Q: The target is Group-specific protein: MIKVEIDEIEVRRMYLEKLKEKMKEVESELVFWDSKELMRRTCMCWNTIQDKFFFDPRFPKFKVGGKWYFPTKETREFLIEWLYEQPRY

The starting binder is a nanobody, numbered sequentially along its chain: EVQLVESGGGLVQPGGSLTLSCAASGFTIDDDMSAWYRQAPGKKRELVAGIIDDGNIVYMDSVKGRFTISRDNAKNSVYLQMNSLRAEDTAVYYCATFDSGAGPNGMVWGQGTLVTVSS

A model of the two together, with the target as the first chain:
């Protein structure tokens, strides 16, 4: 029979360390993406993005100073909804 | 008043040609984005052709080689040349363009022009 003893202090420390890493991830989250970040986040090249969803009226897009920008939260929500609508076959 | 007005729709025989025009008033079309969409009865609106930034053009697969989108900034207009028309091209065609001054999302839409391809 294997007996496992859990050190409550060590478990609390591990939990706090994980929480600190999650807080760091949230702090480094971009507020909006440029075209390069959109390509990185979707694993799509620009031509594929244009063919698939750039012209979808629901896709949030802003032109600022000659560049396209995409608000992170709204873009993630759109991309997930859009992905579920794609043919699976 | 920010407005897009489509024209050039009508009845045409299969294999025929039409040129759709879309004129902007109250704002200037720039290189950001312009597109043509269509909606057949009972179907979702779908992209036909789009042009963004200089030199970037997209067509839906079924119209490649038959349709050409273009922009004339001097005339503040967007065009769709449609050749070799087929019955399945029958739809209301909508022009859309991006204008950062048009509020959230920046999309300006026309009212649509009907294209009917029938014998």
């Amino acid at each position: 029979m294997i007996k496992v003893e859990i050190d409550e202090i060590e478990v609390r420390r591990m939990y706090l360390e994980k929480l600190k890493e999650k807080m760091k991830e949230v702090e480094s989250e971009l507020v909006f993406w440029d075209s390069k970040e959109l390509m990185r986040r979707t694993c799509m090249c620009w031509n594929t993005i244009q063919d698939k969803f750039f012209f979808d009226p629901r896709f949030p897009k802003f032109k600022v100073g000659g560049k396209w920008y995409f608000p992170t939260k709204e873009t993630r929500e759109f991309l997930i909804e859009w992905l579920y609508e794609q043919p699976r076959y | 008043e920010v407005q897009l007005v489509e024209s050039g729709g009508g009845l045409v025989q299969p294999g025929g040609s039409l040129t759709l025009s879309c004129a902007a008033s109250g704002f200037t079309i720039d290189d950001d984005m312009s597109a043509w969409y269509r909606q057949a009865p009972g179907k979702k609106r779908e992209l036909v052709a789009g042009i963004i930034d200089d030199g970037n053009i997209v067509y839906m697969d079924s119209v490649k080689g038959r349709f050409t989108i273009s922009r004339d900034n001097a005339k503040n207009s967007v065009y769709l040349q449609m050749n070799s028309l087929r019955a399945e091209d029958t739809a209301v065609y909508y022009c859309a363009t991006f204008d950062s001054g048009a509020g959230p999302n920046g999309m300006v839409w026309g009212q649509g022009t009907l294209v009917t391809v029938s014998s």

A: The structures here are computed models, and the binding outcomes are predictions drawn from them, not measurements.

Q: The binder's Gly50 and Ile51 only graze target Phe55, and its Asn105 brushes target Pro60 and Lys61. Does Gly50→Ile + Ile51→Leu + Asn105→Tyr strengthen or weaken the complex?

A: It is predicted to weaken it greatly, so the start remains the working design. No reliable pose emerges. Position 50 may lack room for a side chain, though any of the mutations could be responsible.

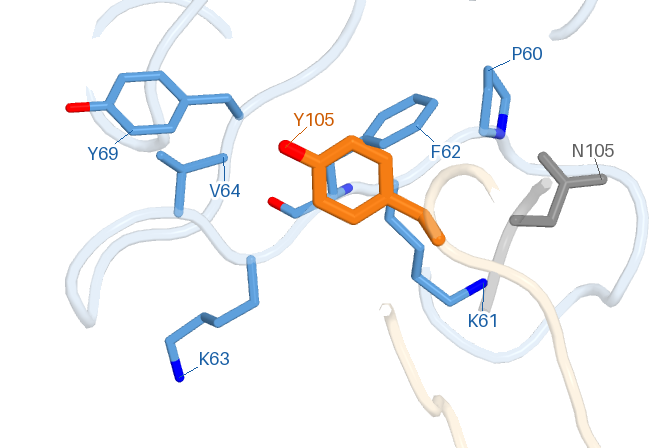
Asn105→Tyr laid onto the earlier pose, with the old side chain gray, the new one orange and target residues, including Pro60 and Lys61, blue. Only one of the repeated predictions is pictured each time, with dashes for its possible hydrogen bonds; the text goes by what most predictions agree on, which may be fewer bonds.

Q: Binder Phe98 rests against target Lys61, Phe62, Lys63 and Trp68. Where does Gly50→Asn + Ile51→Leu + Phe98→Tyr stand relative to the working design?

A: Behind it in predicted binding, so it is dropped. Its pose is too uncertain to interpret. The repeated changes at 50 and 51 are suspects, but so is the added hydroxyl at 98.

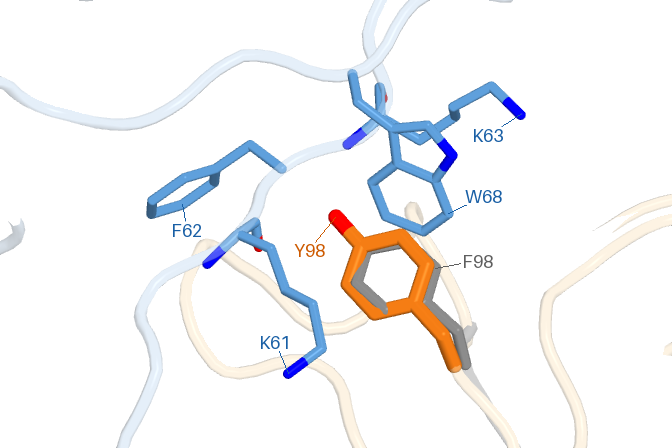
Phe98→Tyr laid onto the earlier pose, beside target Lys61, Phe62, Lys63 and Trp68.

Q: Binder Gly55 has no lasting target contact. Does the nanobody bind better with Gly55→Asp?

A: No, predicted binding is about the same, and glycine stays. The aspartate finds no partner either, which may explain why, although binder Ile52 picks up target Trp68.

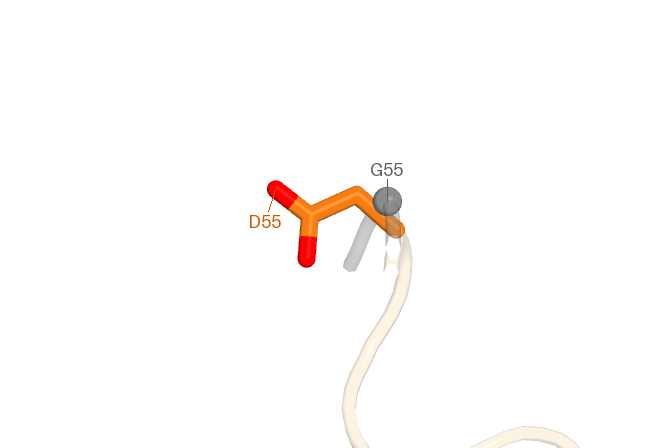
Gly55→Asp, with no target residue close enough to draw.

Q: Binder Asp32 forms a salt bridge with target Lys63 and lies against Trp68. Binder Asp54 has no steady partner, Phe98 covers the target's Lys61 to Lys63 and Trp68, and Met107 skims that Lys61. Would Asp32→Lys + Asp54→Glu + Phe98→His + Met107→Trp make the binder better?

A: Probably, yes. Predicted binding improves, and this becomes the working design. Trp107, in the CDR3 loop, settles against target Phe55 and Pro57, while His98 keeps Lys61 and Trp68. Binder Lys32 and Glu54 make no steady contact, and Asp53 loses its bonds to target Lys63 and Trp68. In exchange, binder Asp31 and Ser100 gain hydrogen bonds to Lys63 involving backbone atoms, and Ser100 meets target Phe62. A broad indole ring covering nonpolar surface plausibly helps, but its effect is not isolated.

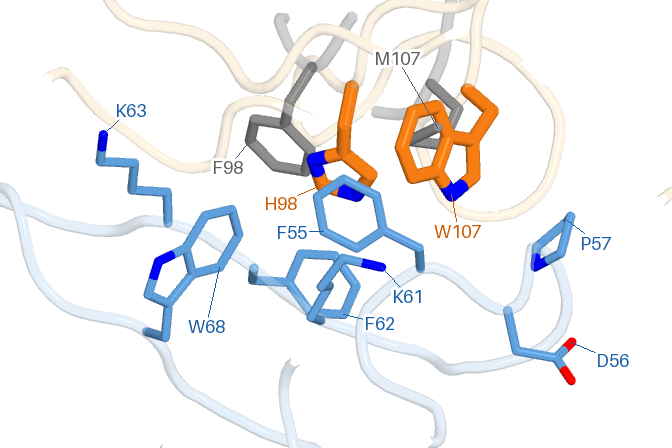
Phe98→His and Met107→Trp, with target residues including Phe55, Pro57, Lys61 and Trp68.

Q: Binder Met33 touches target Phe54, Phe55, Lys61 and Trp68, and binder Ile52 touches Gln50, Phe54 and Phe55. Binder Ile51 grazes Phe55, while Asn105 hydrogen-bonds to the backbone of target Pro57. Is Met33→Phe + Ile51→Asp + Ile52→Leu + Asn105→Gln a good or bad idea for binding?

A: A bad idea: predicted binding drops sharply, and the candidate is discarded without a dependable pose. Phenylalanine may crowd the target's aromatic rings, or aspartate may put a charge where nanobodies usually bury a hydrophobic side chain.

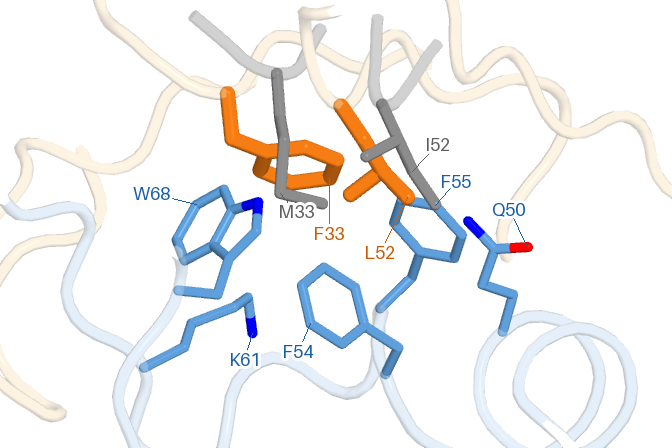
Ile52→Leu and Met33→Phe, with target Gln50, Phe54, Phe55, Lys61 and Trp68.

Q: Binder Asp31 bonds through its backbone to target Lys63, and binder Val58 sits against Gln50 and Phe55. With Ile52 and Asn105 placed as before, does Asp31→Ala + Ile52→Val + Val58→Ile + Asn105→Ser strengthen or weaken the complex?

A: It weakens the modelled complex and is not kept. Ala31 and Val52 preserve the old contacts, and Ile58 adds target Asp51, but Ser105 loses the bond to target Pro57. That loss, or the smaller hydrophobic side chain at 52, may be the cost.

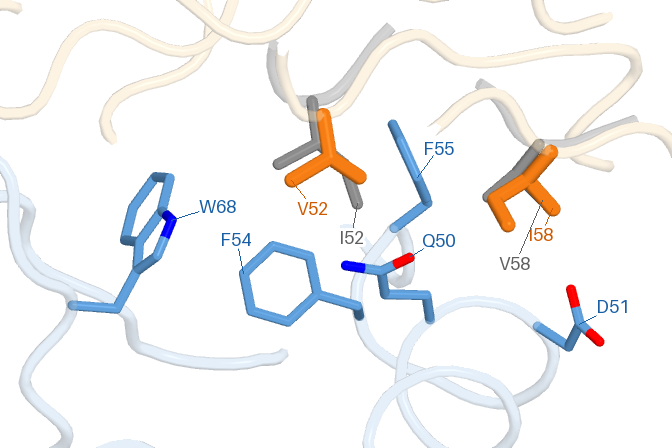
Ile52→Val and Val58→Ile, with target Gln50, Asp51, Phe54, Phe55 and Trp68.

Q: Binder Thr28 has no stable contact, Met33 lies among the target's aromatic rings, and Asn105 holds target Pro57. Where does Thr28→Ser + Met33→Ala + Asn105→Trp stand against the working design?

A: Ahead in predicted binding, so all three mutations carry forward. Trp105 hydrogen-bonds to the backbone of target Arg58 and spreads over Arg58, Pro60 and Glu74. Ala33 retains target Phe54 and Trp68, while Ser28 stays unengaged. Binder Asp31 gains a salt bridge to target Lys63 and binder Asn56 a hydrogen bond to Gln50, though His98 leaves Trp68. Tryptophan offers both a wide face and a hydrogen-bond donor, a likely benefit, but the smaller residue at 33 could also contribute.

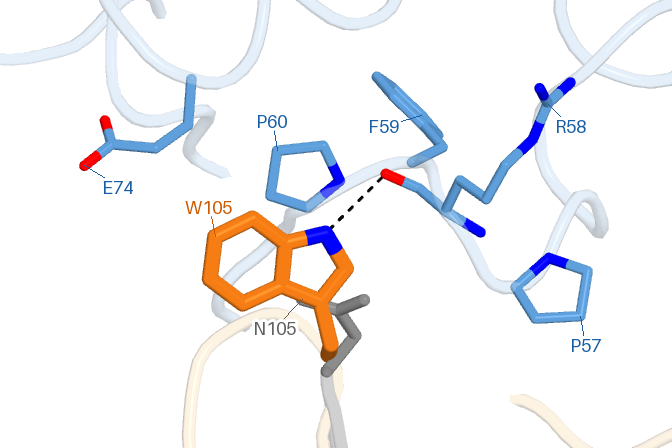
Asn105→Trp, with target Pro57, Arg58, Phe59, Pro60 and Glu74.

Q: Binder Ala35 and Trp107 both touch target Phe55, with Trp107 also on Pro57, and binder Gly103 brushes target Lys61 and Phe62. Is binding better with Ala35→Ile + Gly103→Tyr + Trp107→Phe?

A: No, it is predicted to be far worse, and the working design stands. There is no trustworthy pose to explain it. Added bulk at 35 or 103 could obstruct the fit, while the smaller ring at 107 could cover less surface.

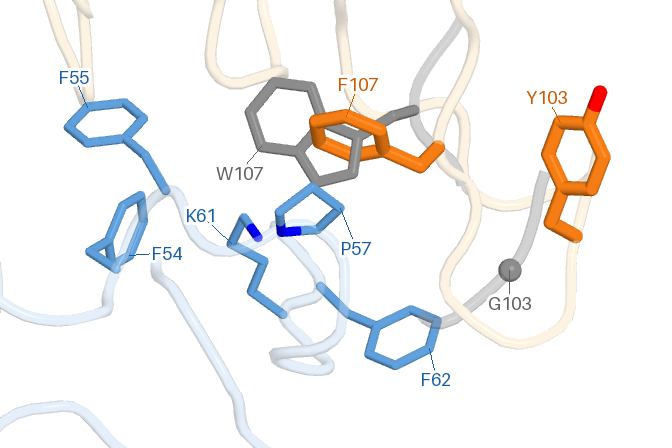
Trp107→Phe and Gly103→Tyr, with target Phe54, Phe55, Pro57, Lys61 and Phe62.

Q: Binder Ala33 and Ile52 share target Phe54 and Trp68, and Ile52 also meets Gln50 and Phe55. Binder Asp53 has no steady partner, while Asn56 bonds to target Gln50. Would Ala33→Val + Ile52→Trp + Asp53→Ser + Asn56→Pro improve the binder?

A: Probably not; it looks much worse in the prediction and is set aside. With no clear pose, one guess is that tryptophan overfills the space isoleucine occupies. Another is that proline at 56 distorts the CDR2 loop.

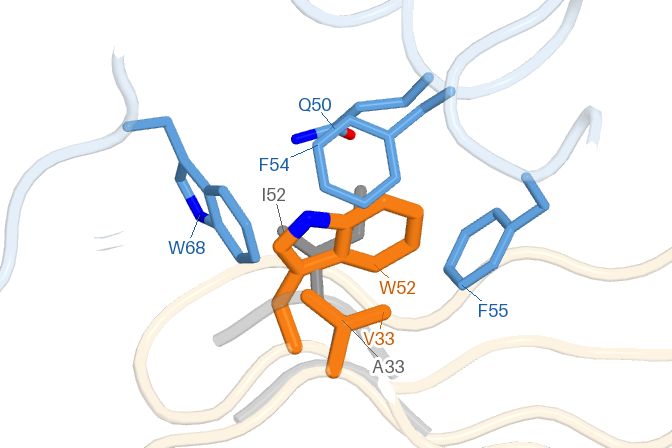
Ile52→Trp and Ala33→Val laid onto the earlier pose, beside target Gln50, Phe54, Phe55 and Trp68.

Q: Binder Val58 leans on target Gln50 and Phe55. Val58→Asn: good idea or bad?

A: Neither, really. Predicted binding holds steady, and valine stays. Asn58 keeps Gln50 but loses Phe55, while binder Trp107 gains target Lys61. This suggests that a hydrophobic side chain at 58 is not essential.

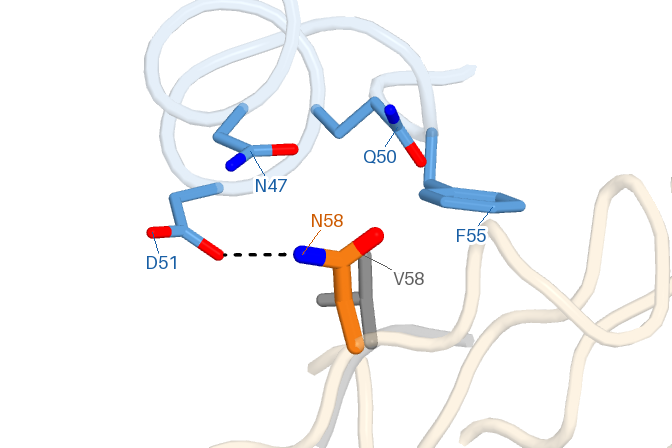
Val58→Asn, with target Asn47, Gln50, Asp51 and Phe55.

Q: Binder His98 lies against target Lys61 and hydrogen-bonds to its backbone. Does His98→Phe strengthen or weaken the complex?

A: It does neither in the model, so histidine remains. Phenylalanine keeps Lys61 and trades the hydrogen bond for contact with target Trp68, apparently an even exchange. This hints that histidine did not drive the earlier gain.

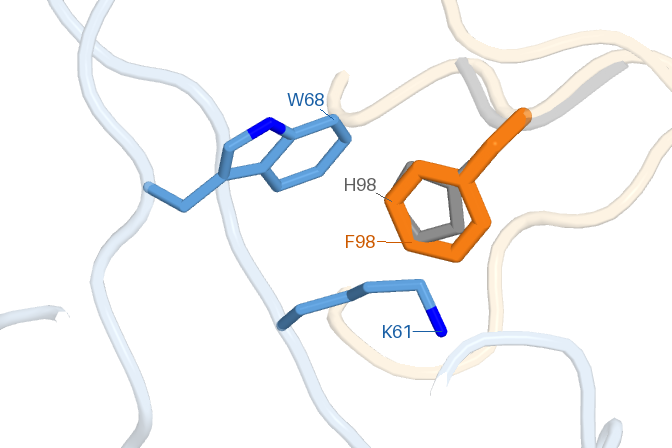
His98→Phe, with target Lys61 and Trp68.

Q: Binder Ile57 makes no sustained target contact. Where does Ile57→Pro stand relative to the working design?

A: Ahead in predicted binding, and it becomes the working design. The proline makes no steady contact itself, but binder Ile52 now reaches target Trp46, Glu54 forms a backbone hydrogen bond to that same residue, and binder Tyr37 meets the target's own Pro57. Binder Ala33 loses target Phe54, Ile52 loses Trp68, and Asn56 loses its bond to Gln50. Proline restricts the backbone, so it may hold CDR2 in a better-fitting shape.

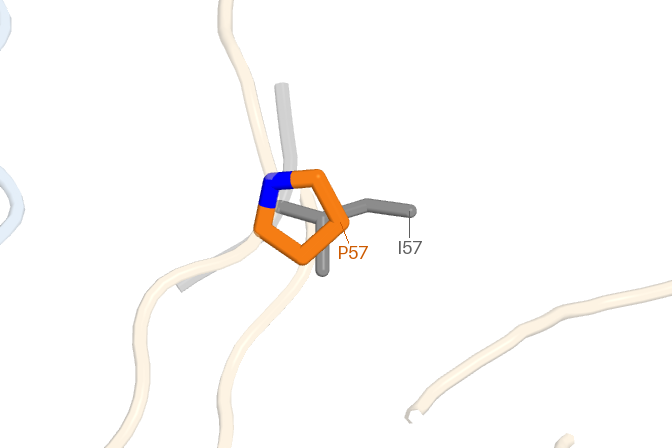
Ile57→Pro, with no target residue near enough to show.

Q: Binder Asp31 and Glu54 both form salt bridges with target Lys63, and Glu54 also bonds to target Trp46 and Trp68. Binder Ser34 skims target Phe55, which Trp107 covers along with target Pro57. Is binding better with Asp31→Glu + Ser34→Gln + Glu54→Trp + Trp107→Asp?

A: No, the prediction is far worse, and nothing is kept. No convincing pose appears. Removing an acid beside Lys63 and placing one against nonpolar Phe55 both seem unfavorable, though the effects cannot be separated.

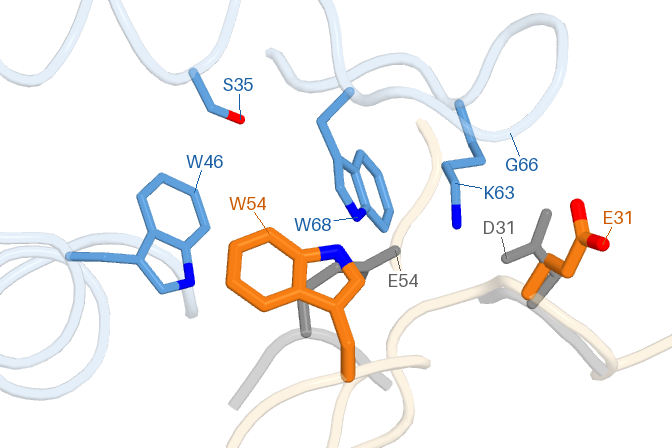
Glu54→Trp and Asp31→Glu, with target residues including Trp46, Lys63 and Trp68.

Q: Binder Gly55 now just brushes target Gln50. Would Gly55→Tyr make the binder better?

A: Probably not; computed binding is worse, so glycine stays. Tyrosine finds no steady partner. Binder Ala33 regains target Phe54, but Glu54 loses its bonds to target Trp46, Lys63 and Trp68. Since aspartate is tolerated at 55 in the starting design, the trouble may be a bulky ring displacing its neighbor in the altered loop.

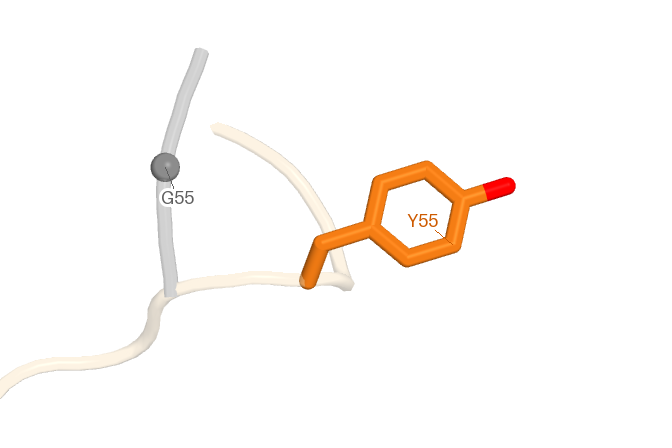
Gly55→Tyr, with the old binder laid onto the new pose and no target residue close enough to draw.

Q: Binder Gly50 and Ile51 still lightly touch target Phe55, and Glu54 links target Trp46, Lys63 and Trp68. Gly50→Ile + Ile51→Phe + Glu54→Asp: good idea or bad?

A: Bad; predicted binding falls steeply, and the candidate is dropped. Its pose is unresolved. Crowding at 50 or 51 is again possible, and the shorter aspartate may not reach glutamate's partners.

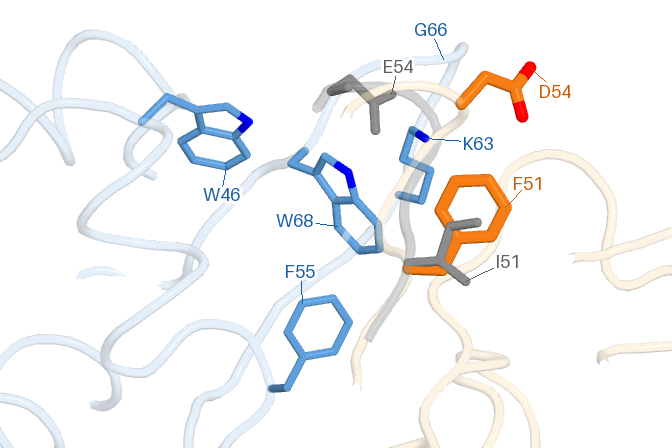
Glu54→Asp and Ile51→Phe laid onto the earlier pose, near target Trp46, Phe55, Lys63 and Trp68.

Q: Binder Pro104 rests on target Pro60 and Phe62 and pairs backbones with Lys61, while Trp105 covers target Arg58, Pro60 and Glu74. Binder Val58 meets target Gln50, Asp51 and Phe55, the ring that Gly50 grazes. Does Gly50→Phe + Val58→Ser + Pro104→Ile + Trp105→Arg strengthen or weaken the complex?

A: It is expected to weaken it severely and is not adopted. Without a credible pose the cause is uncertain, but the candidate enlarges position 50, removes two well-placed CDR3 rings and may put a positive charge beside target Arg58.

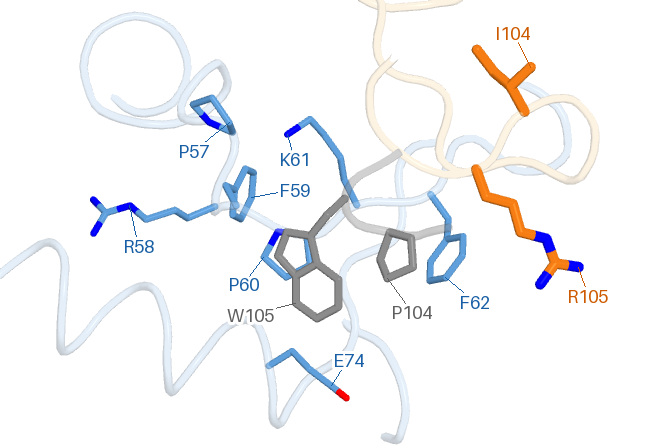
Trp105→Arg and Pro104→Ile laid onto the earlier pose, near target Arg58, Pro60, Lys61, Phe62 and Glu74.

Q: Binder Glu54 still engages target Trp46, Lys63 and Trp68. Where does Glu54→Val alone stand against the working design?

A: Behind it in predicted binding, so glutamate stays. Valine loses those bonds and merely grazes target Gln50, and binder Tyr37 slips off target Pro57. Binder Asp53 takes up a salt bridge with Lys63, but that apparently cannot replace glutamate's combination of charge and hydrogen bonds.

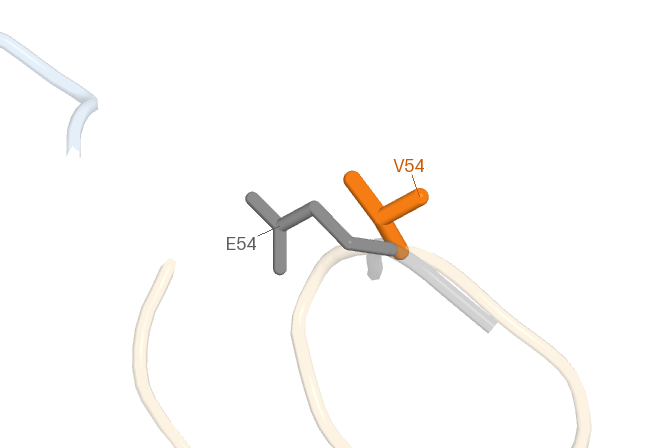
Glu54→Val, with the old binder laid onto the new pose and no target residue near enough to show.

Q: Which design is best overall?

A: The one carrying Thr28→Ser + Asp32→Lys + Met33→Ala + Asp54→Glu + Ile57→Pro + Phe98→His + Asn105→Trp + Met107→Trp. It is predicted to bind far better than the start, with a confidently modelled interface.

Its sequence is: EVQLVESGGGLVQPGGSLTLSCAASGFSIDDKASAWYRQAPGKKRELVAGIIDEGNPVYMDSVKGRFTISRDNAKNSVYLQMNSLRAEDTAVYYCATHDSGAGPWGWVWGQGTLVTVSS

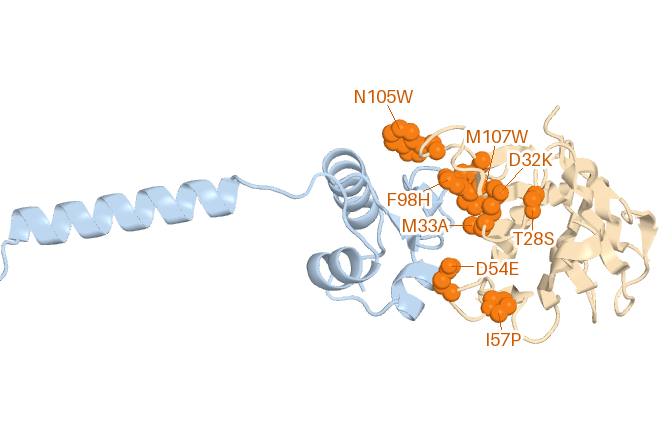
The whole final complex, with the target pale blue, the binder pale orange and side chains that differ from the start as orange spheres.

Q: What does this target want from a binder?

A: The predictions favor hydrophobic and aromatic cover for target Phe55 and Pro57, supplied by binder Tyr37, Leu47, Ile52, Trp107 and Trp109. Along target Arg58 to Lys63, they favor rings combined with hydrogen bonds to the backbone, as Pro104 and Trp105 provide, helped by Ser100. Acidic side chains at binder 31 and 54 suit target Lys63, with the clearest evidence for Glu54. Proline at binder 57 appears to help through loop shape, and a small alanine suffices at 33. Position 98 accepts histidine or phenylalanine, and 58 valine or asparagine.

The predictions disfavor valine at binder 54 and tyrosine at 55. They also suggest avoiding larger residues at Gly50 and Ala35, and replacements for Ile51, Ile52, Pro104, Trp105 or Trp107, although those warnings rest only on candidates with several mutations at once.